Designing a minibinder against a bacterial SMI1/KNR4 family protein

The site on this SMI1/KNR4 family protein consists mostly of loops, mixing charged, polar and nonpolar side chains with stretches of backbone. The chemical problem is to repay the cost of stripping water from so varied a surface.

Target sequence: MTIIECISSLKNLYHSEGATDDSIAEVEKKLNLRLADDYKEYVSKYGVISAKGIELTGIISSKRLNVADVTLNERELNPNFPDDMYVIENVGIDGILLLQKTNGSIYEFIPNKISVKVYDNLTEYLRTKI

Starting binder, 69 residues: MRKIKVIQIEGNVVKVYVEDDDGKITRQTFNLRSEEGKKLLREMIEKYVKDDDKEYMKFAIGAVNKLLN

In silico complex, binder last:
């Protein structure tokens, strides 16, 4: 199952305009890292999405939703924040975040705790929400 | 200073978390099975639009409208 097929199956899917290759490259430059292939495919087609139980970051002008702005803000606020990951979702009011690395692995980050790998890739995470 | 922090959507229930003037987070819950609940949710979201959050609020309102229609 591709990331695009997975996202298209989500209930109540709402999305913005797909991101350009230039905007993706700019995010990578700002964060000094490479985005995972599935995350790039996702933002290229959808920009940012909302669906049932899911609000992902993406590439959009809103600072609250833009993956670069969200990640840079968390790097400033959390001394333990890993510099090789970017924020893909803010899970709630407790400050729990889902992060992704270039290789696609998804980590759960809890403030003042060590991040823990929870999924192999974005598709695996999103399948739990179908 | 009052602004929407998080919108959680769980089936027919939407929880809106708002940071008030004291920096405290409060939650308001809306049941979308009723037309009154839908109306109140729409009014709640529209009430907290700020200039520096306009793009976020446009997206959030669109996402909520997708749920309501």
């Amino acid at each position: 199952m591709t990331i695009i097929e997975c996202i298209s199956s989500l209930k109540n899917l709402y999305h913005s305009e797909g991101a350009t290759d230039d905007s993706i490259a700019e995010v990578e430059k700002k964060l000094n890292l490479r985005l995972a292939d599935d995350y790039k495919e996702y933002v290229s087609k959808y920009g940012v999405i909302s669906a049932k139980g899911i609000e992902l970051t993406g590439i959009i002008s809103s600072k609250r939703l833009n993956v670069a702005d969200v990640t840079l803000n968390e790097r400033e606020l959390n001394p333990n924040f890993p510099d090789d990951m970017y924020v893909i979702e803010n899970v709630g009011i407790d400050g729990i975040l889902l992060l992704q690395k270039t290789n696609g692995s998804i980590y759960e980050f809890i403030p003042n705790k060590i991040s823990v790998k929870v999924y192999d890739n974005l598709t695996e995470y999103l399948r739990t929400k179908i | 200073m009052r602004k929407i922090k998080v919108i959680q959507i769980e089936g027919n229930v939407v929880k809106v978390y708002v940071e008030d003037d004291d920096g405290k987070i409060t939650r308001q819950t809306f049941n979308l099975r009723s037309e009154e609940g839908k109306k109140l949710l729409r009014e709640m979201i529209e009430k907290y639009v700020k200039d520096d959050d306009k793009e976020y609020m446009k997206f959030a309102i669109g996402a909520v409208n997708k749920l309501l229609n």

All structures and outcomes here are computed, and none is measured. Each variant changes the running best, initially the starting binder, for which the model finds no reliable placement.

1. Problem: F59→Y adds a hydroxyl in the binder's second helix, with no dependable contacts to start from. How does it fare? Solution: It ranks lower and is dropped. The placement remains uncertain, so contacts offer no explanation.

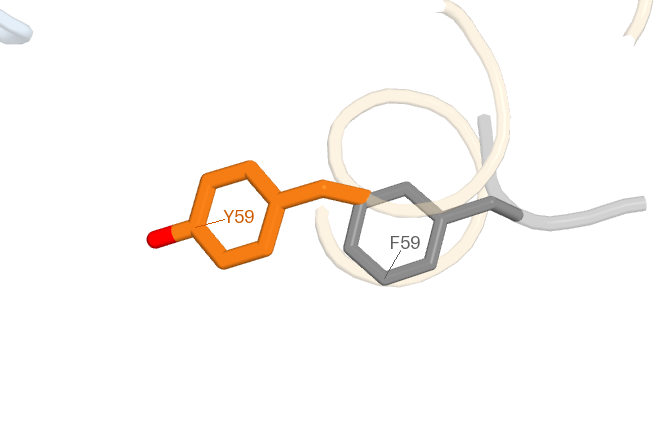
F59→Y, with the old binder overlaid on the new pose and no target residue nearby; close-ups show old side chains gray, new ones orange and target residues blue. Throughout, dashed lines are the polar contacts of just the one model drawn; the text follows the consensus of the predictions, so the two can differ.

2. Problem: V6→K puts a positive charge on the first strand of the still unplaced binder. What follows? Solution: The change is predicted to boost binding and is kept. K6 forms a salt bridge with target E89, hydrogen-bonds to the backbone of N90 and V91, and lies against E55. Its long, amine-tipped chain probably supplies an anchor.

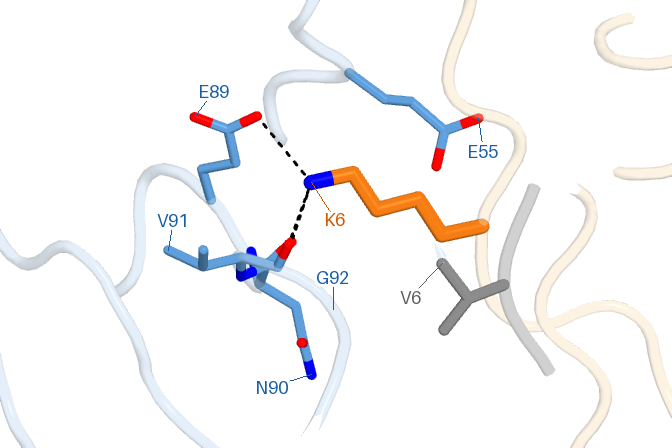
V6→K beside target E55, E89, N90 and V91.

3. Problem: A60→I + N65→D alters two second-helix residues with no lasting target contact. Does it matter? Solution: The variant scores above the running best, and both changes stay. I60 only grazes target E55, D65 finds no partner, and binder K6 and Y56 lose their contacts with E55. These contacts do not explain the gain.

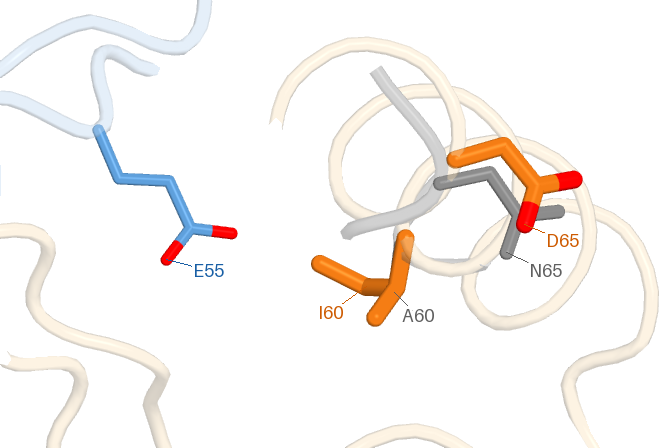
A60→I + N65→D with target E55.

4. Problem: In K3→Y + K66→S, first-strand K3 brushes target R64, while second-helix K66 rests on target Y14 and hydrogen-bonds to the L13 backbone. What is the effect? Solution: The pair is computed to be favorable and is carried forward. Y3 packs against R64, and S66 keeps only the Y14 contact. Removing a positive charge near arginine may help, though neither change is isolated.

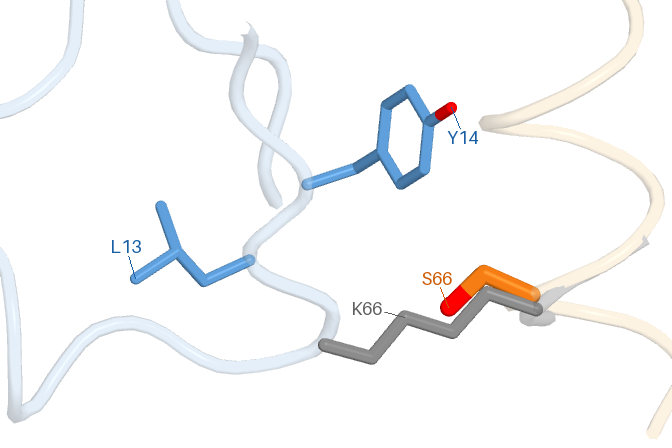
K66→S beside target L13 and Y14.

5. Problem: I9→D + A63→E introduces two acids. First-strand I9 pairs backbone to backbone with target G53, and second-helix A63 touches target Y14. How does this rank? Solution: It ranks far lower and is discarded. D9 keeps the pairing and adds a hydrogen bond to target N12, while E63 presses against target Y14, S50 and E55. Repulsion from E55 and the cost of burying charge are plausible causes.

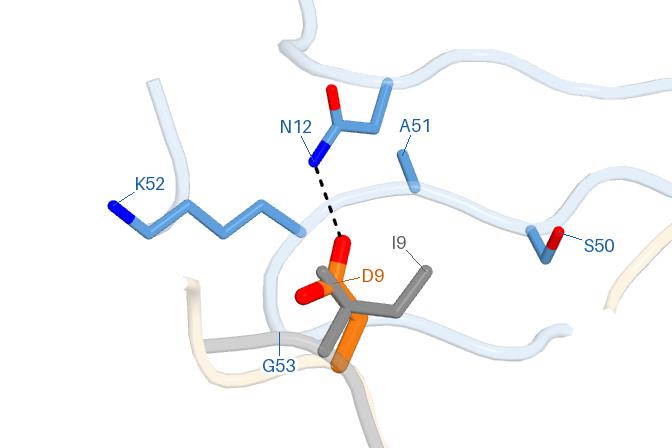
I9→D among target N12, S50, K52 and G53.

6. Problem: K6→V + K50→Q replaces the lysine bonded to target E89 and N90, plus a loop lysine with no regular partner. What happens? Solution: The pair is predicted to diminish binding sharply and is dropped. V6 merely skims target N90 and G92, and Q50 makes no steady contact. Losing K6's polar bonds is the likelier cause.

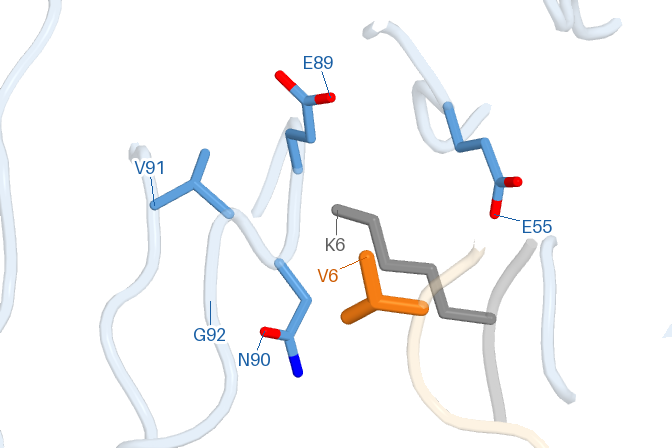
K6→V near target E89, N90 and G92.

7. Problem: D53→E + E55→K alters the second helix. Binder D53 hydrogen-bonds to target S62 and the K63 and R64 backbone, and binder E55 leans on S62. What results? Solution: The variant scores far below the running best and is rejected. It no longer docks reliably. A longer acid may overshoot its partners, or the lysine may be repelled by this basic loop.

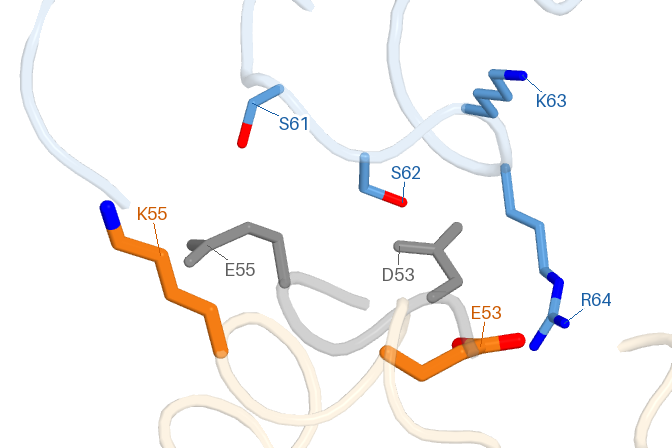
D53→E + E55→K overlaid on the earlier pose, beside target S61, S62, K63 and R64.

8. Problem: K6→L alone offers a nonpolar chain in place of the bonds to target E89 and N90. How does that compare? Solution: It is computed to be strongly unfavorable, so K6 stays. L6 settles on target G92 and I93, the binder shifts, and binder I9 loses its backbone bond to target G53. Like valine, leucine lacks the amine that appears to hold this strand in position.

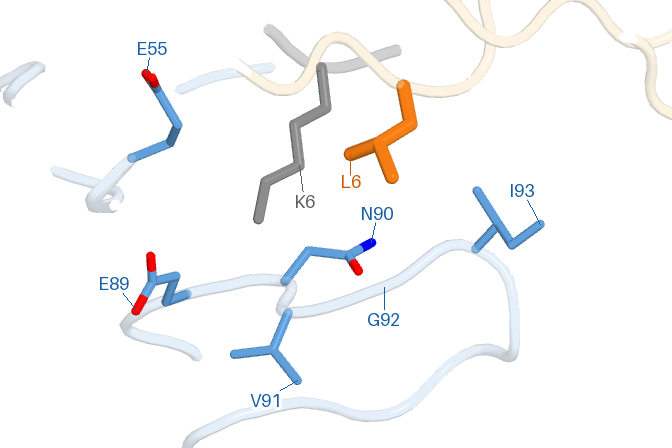
K6→L near target E89, N90, G92 and I93.

9. Problem: A63→L enlarges a second-helix residue resting on target Y14. Does size count here? Solution: The ranking is about level, and A63 remains. Leucine touches the same ring, suggesting room for extra bulk but little reward.

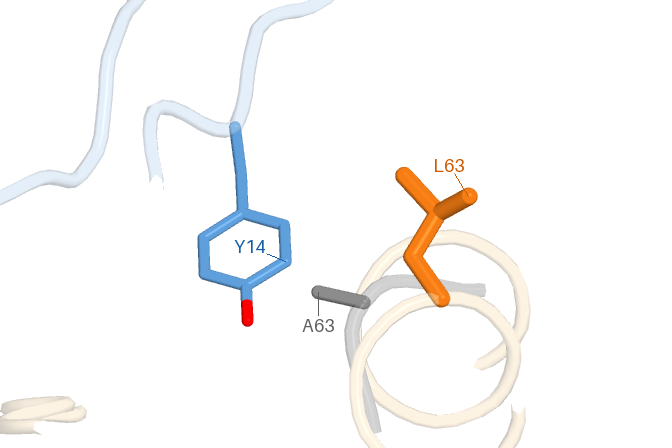
A63→L beside target Y14, with the old binder overlaid on the new pose.

10. Problem: I25→F + G62→H replaces a third-strand residue lying on target I93 and a second-helix glycine grazing target Y14. What do the rings do? Solution: The variant scores about even with the running best and is not kept. F25 lies on target G92 instead, and H62 has no stable contact, so one packing contact seems simply to replace another.

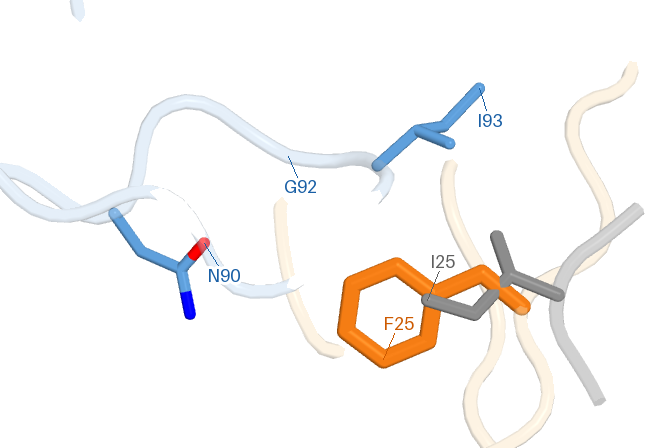
I25→F near target N90, G92 and I93.

11. Problem: In Y17→H + D51→E, second-strand Y17 packs against target I93, and second-helix D51 forms a salt bridge with target R64. What is the outcome? Solution: The pair ranks much lower and is dropped. H17 touches target G92 and hydrogen-bonds to its backbone, but E51 loses the bridge. That loss or the smaller ring could be responsible.

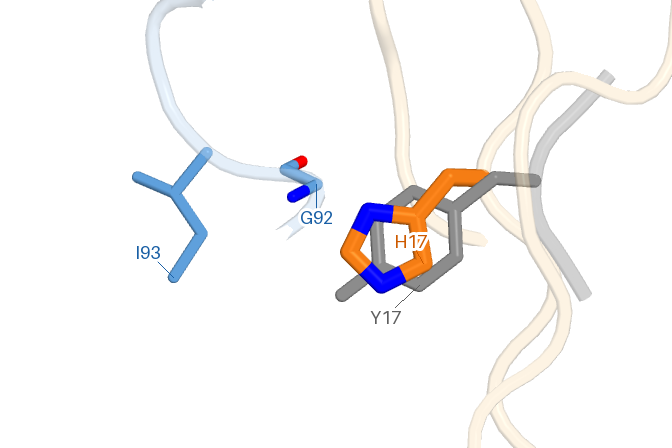
Y17→H beside target G92 and I93.

12. Problem: I60→F places a ring where the second helix lightly touches target E55. What does it bring? Solution: Predicted binding is essentially unchanged, and I60 stays. F60 meets target Y14 and binder I4 reaches target R64, so added contacts need not bring a gain.

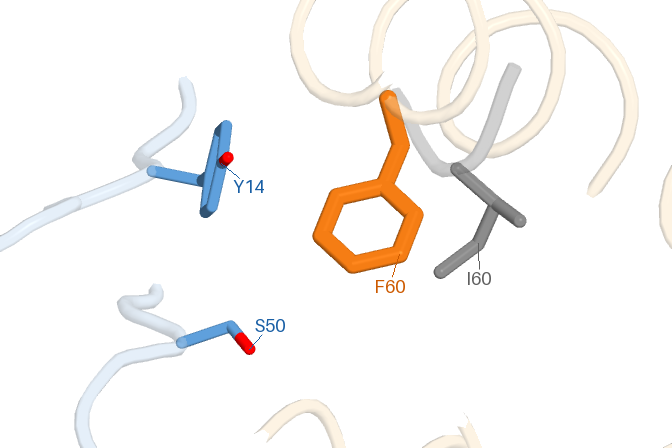
I60→F near target Y14 and S50, with the old binder overlaid on the new pose.

13. Problem: G62→S gives a small side chain to the helical glycine that skims target Y14. Is there an effect? Solution: It ranks higher and becomes the running best. Serine holds no target contact, but binder I9 now packs against target Y14, while binder Y17 leaves target I93. Replacing glycine may steady the helix, although histidine here, in a paired change, brought no gain.

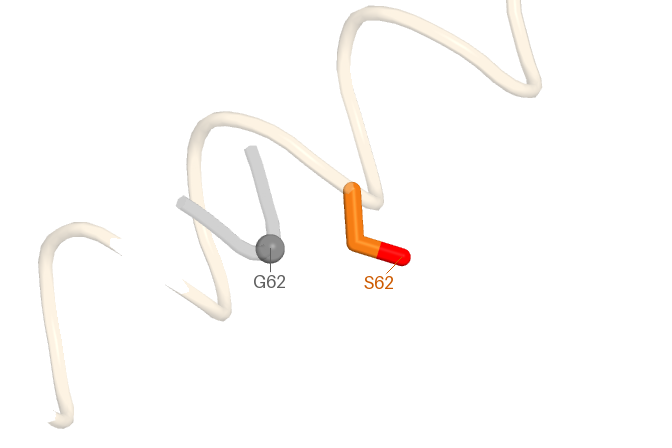
G62→S, with the old binder overlaid on the new pose and no target residue nearby.

14. Problem: E55→D shortens a second-helix acid of the binder that now has no regular partner. What follows? Solution: The change is computed to be neutral and is left out. Aspartate also stays clear of the target and preserves the charge, which may explain the tie.

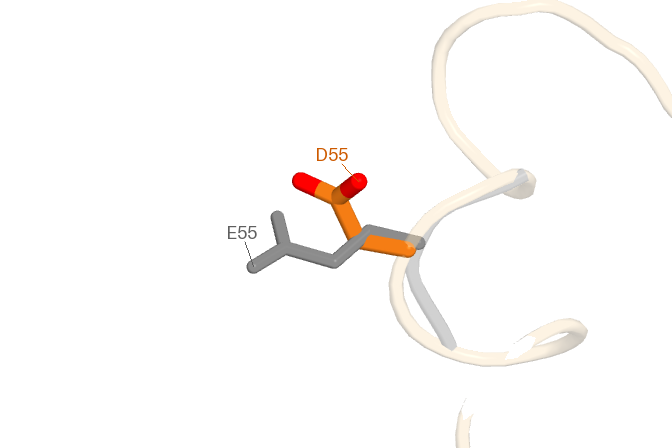
E55→D, with no target residue close enough to draw.

15. Problem: D22→K reverses a charge in a binder loop lacking steady target contact. How does it score? Solution: It scores about the same and is not adopted. K22 finds no partner either, so this charge probably matters little. Binder Y17 regains target I93 without evident benefit.

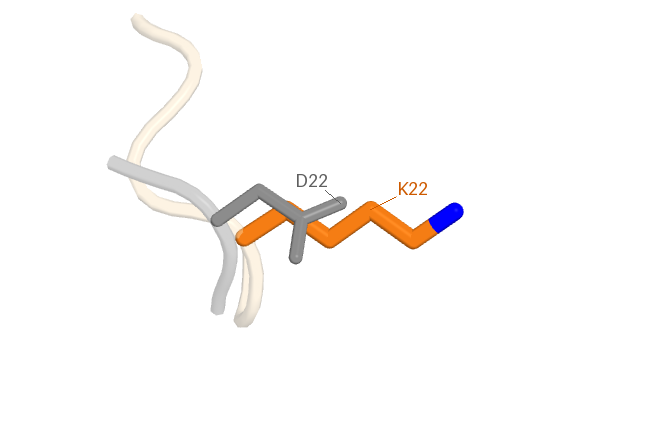
D22→K, with no target residue nearby.

16. Problem: Y56→T shrinks a second-helix residue nestled against target V48, I60 and L65. How does it fare? Solution: It is predicted to diminish binding greatly, so Y56 stays. T56 reaches only target I60 and S62. Binder Y17 regains target I93, but binder I9 and D53 stop packing against target Y14 and S62, respectively. Threonine is probably too short to span the nonpolar patch.

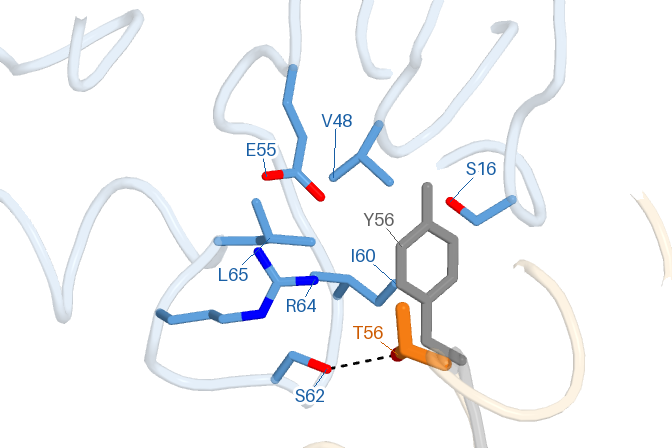
Y56→T among target V48, I60, S62 and L65.

17. Problem: E10→Y + E55→D changes a first-strand residue touching target G53 and the binder's unpartnered helical acid. What results? Solution: The variant ranks alongside the running best, and neither change is kept. Y10 covers target K52 as well as G53, while D55 remains free. This edge appears tolerant.

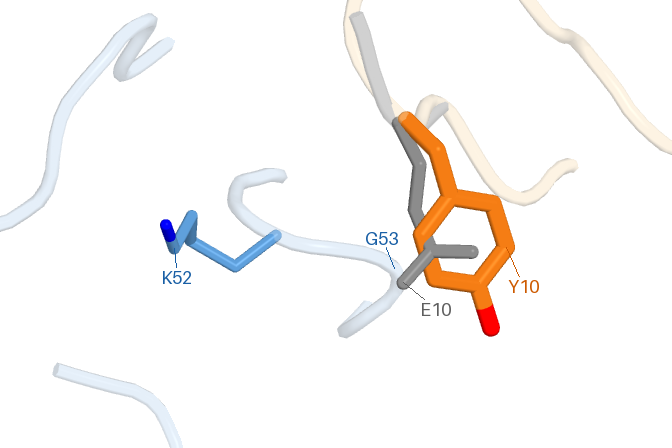
E10→Y beside target K52 and G53.

18. Problem: K39→E reverses a first-helix charge with no persistent target contact. Does the ranking move? Solution: It hardly moves, and K39 is retained. E39 also lacks a partner, presumably lying outside the interface, and binder Y17 again picks up target I93.

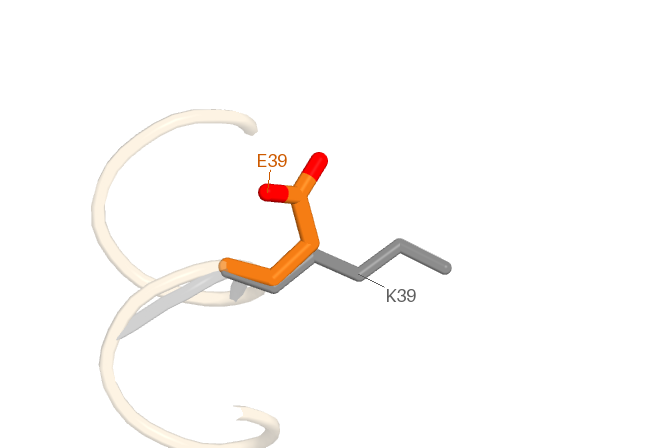
K39→E, with no target residue in range.

19. Problem: Y56→P puts proline in the second helix, where tyrosine meets target V48, I60 and L65. What happens? Solution: It scores far below the running best and is rejected. P56 touches target I60, S61 and S62. Binder M57 gains target R64 and F59 gains Y14 and H15, but binder D52 loses target K63 and D53 stops packing against R64. Like threonine, proline misses V48 and L65, and it may also distort the helix.

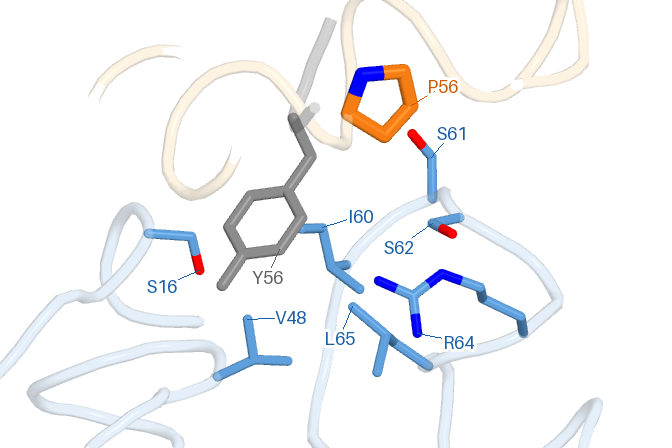
Y56→P among target V48, I60, S61, S62 and L65.

The best design is variant 13, carrying K3→Y + V6→K + A60→I + G62→S + N65→D + K66→S. It ranks far higher than the start and has a confidently modelled interface.

Final sequence: MRYIKKIQIEGNVVKVYVEDDDGKITRQTFNLRSEEGKKLLREMIEKYVKDDDKEYMKFIISAVDSLLN

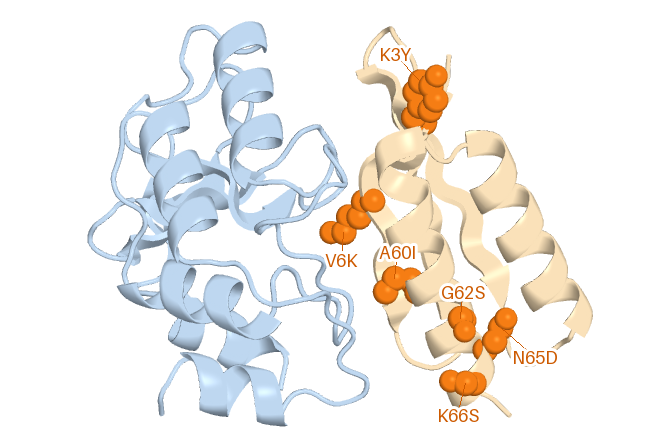
The final complex, with the target pale blue, the binder pale orange and side chains that differ from the start as orange spheres.

The predictions favor a binder with lysine at position 6, bonding to target E89 and the N90 and V91 backbone, and a large ring at 56, where tyrosine spans target V48, I60 and L65. Along the first strand, backbone hydrogen bonds join binder K5, I7 and I9 to target R64, E55 and G53, respectively. Binder D52 and D53 engage the target's S62–R64 loop, and nonpolar I9, I60, A63, V64 and L67 surround target Y14. Serine is preferred to glycine at 62, apparently indirectly.

The predictions disfavor nonpolar replacements at 6 and small residues at 56. Paired changes also caution against acids at 9 and 63, lengthening the aspartates at 51 and 53, histidine at 17 and lysine at 55, though individual blame is uncertain. Extra nonpolar bulk at 60 or 63 and charge reversals at 22 or 39 bring no computed advantage.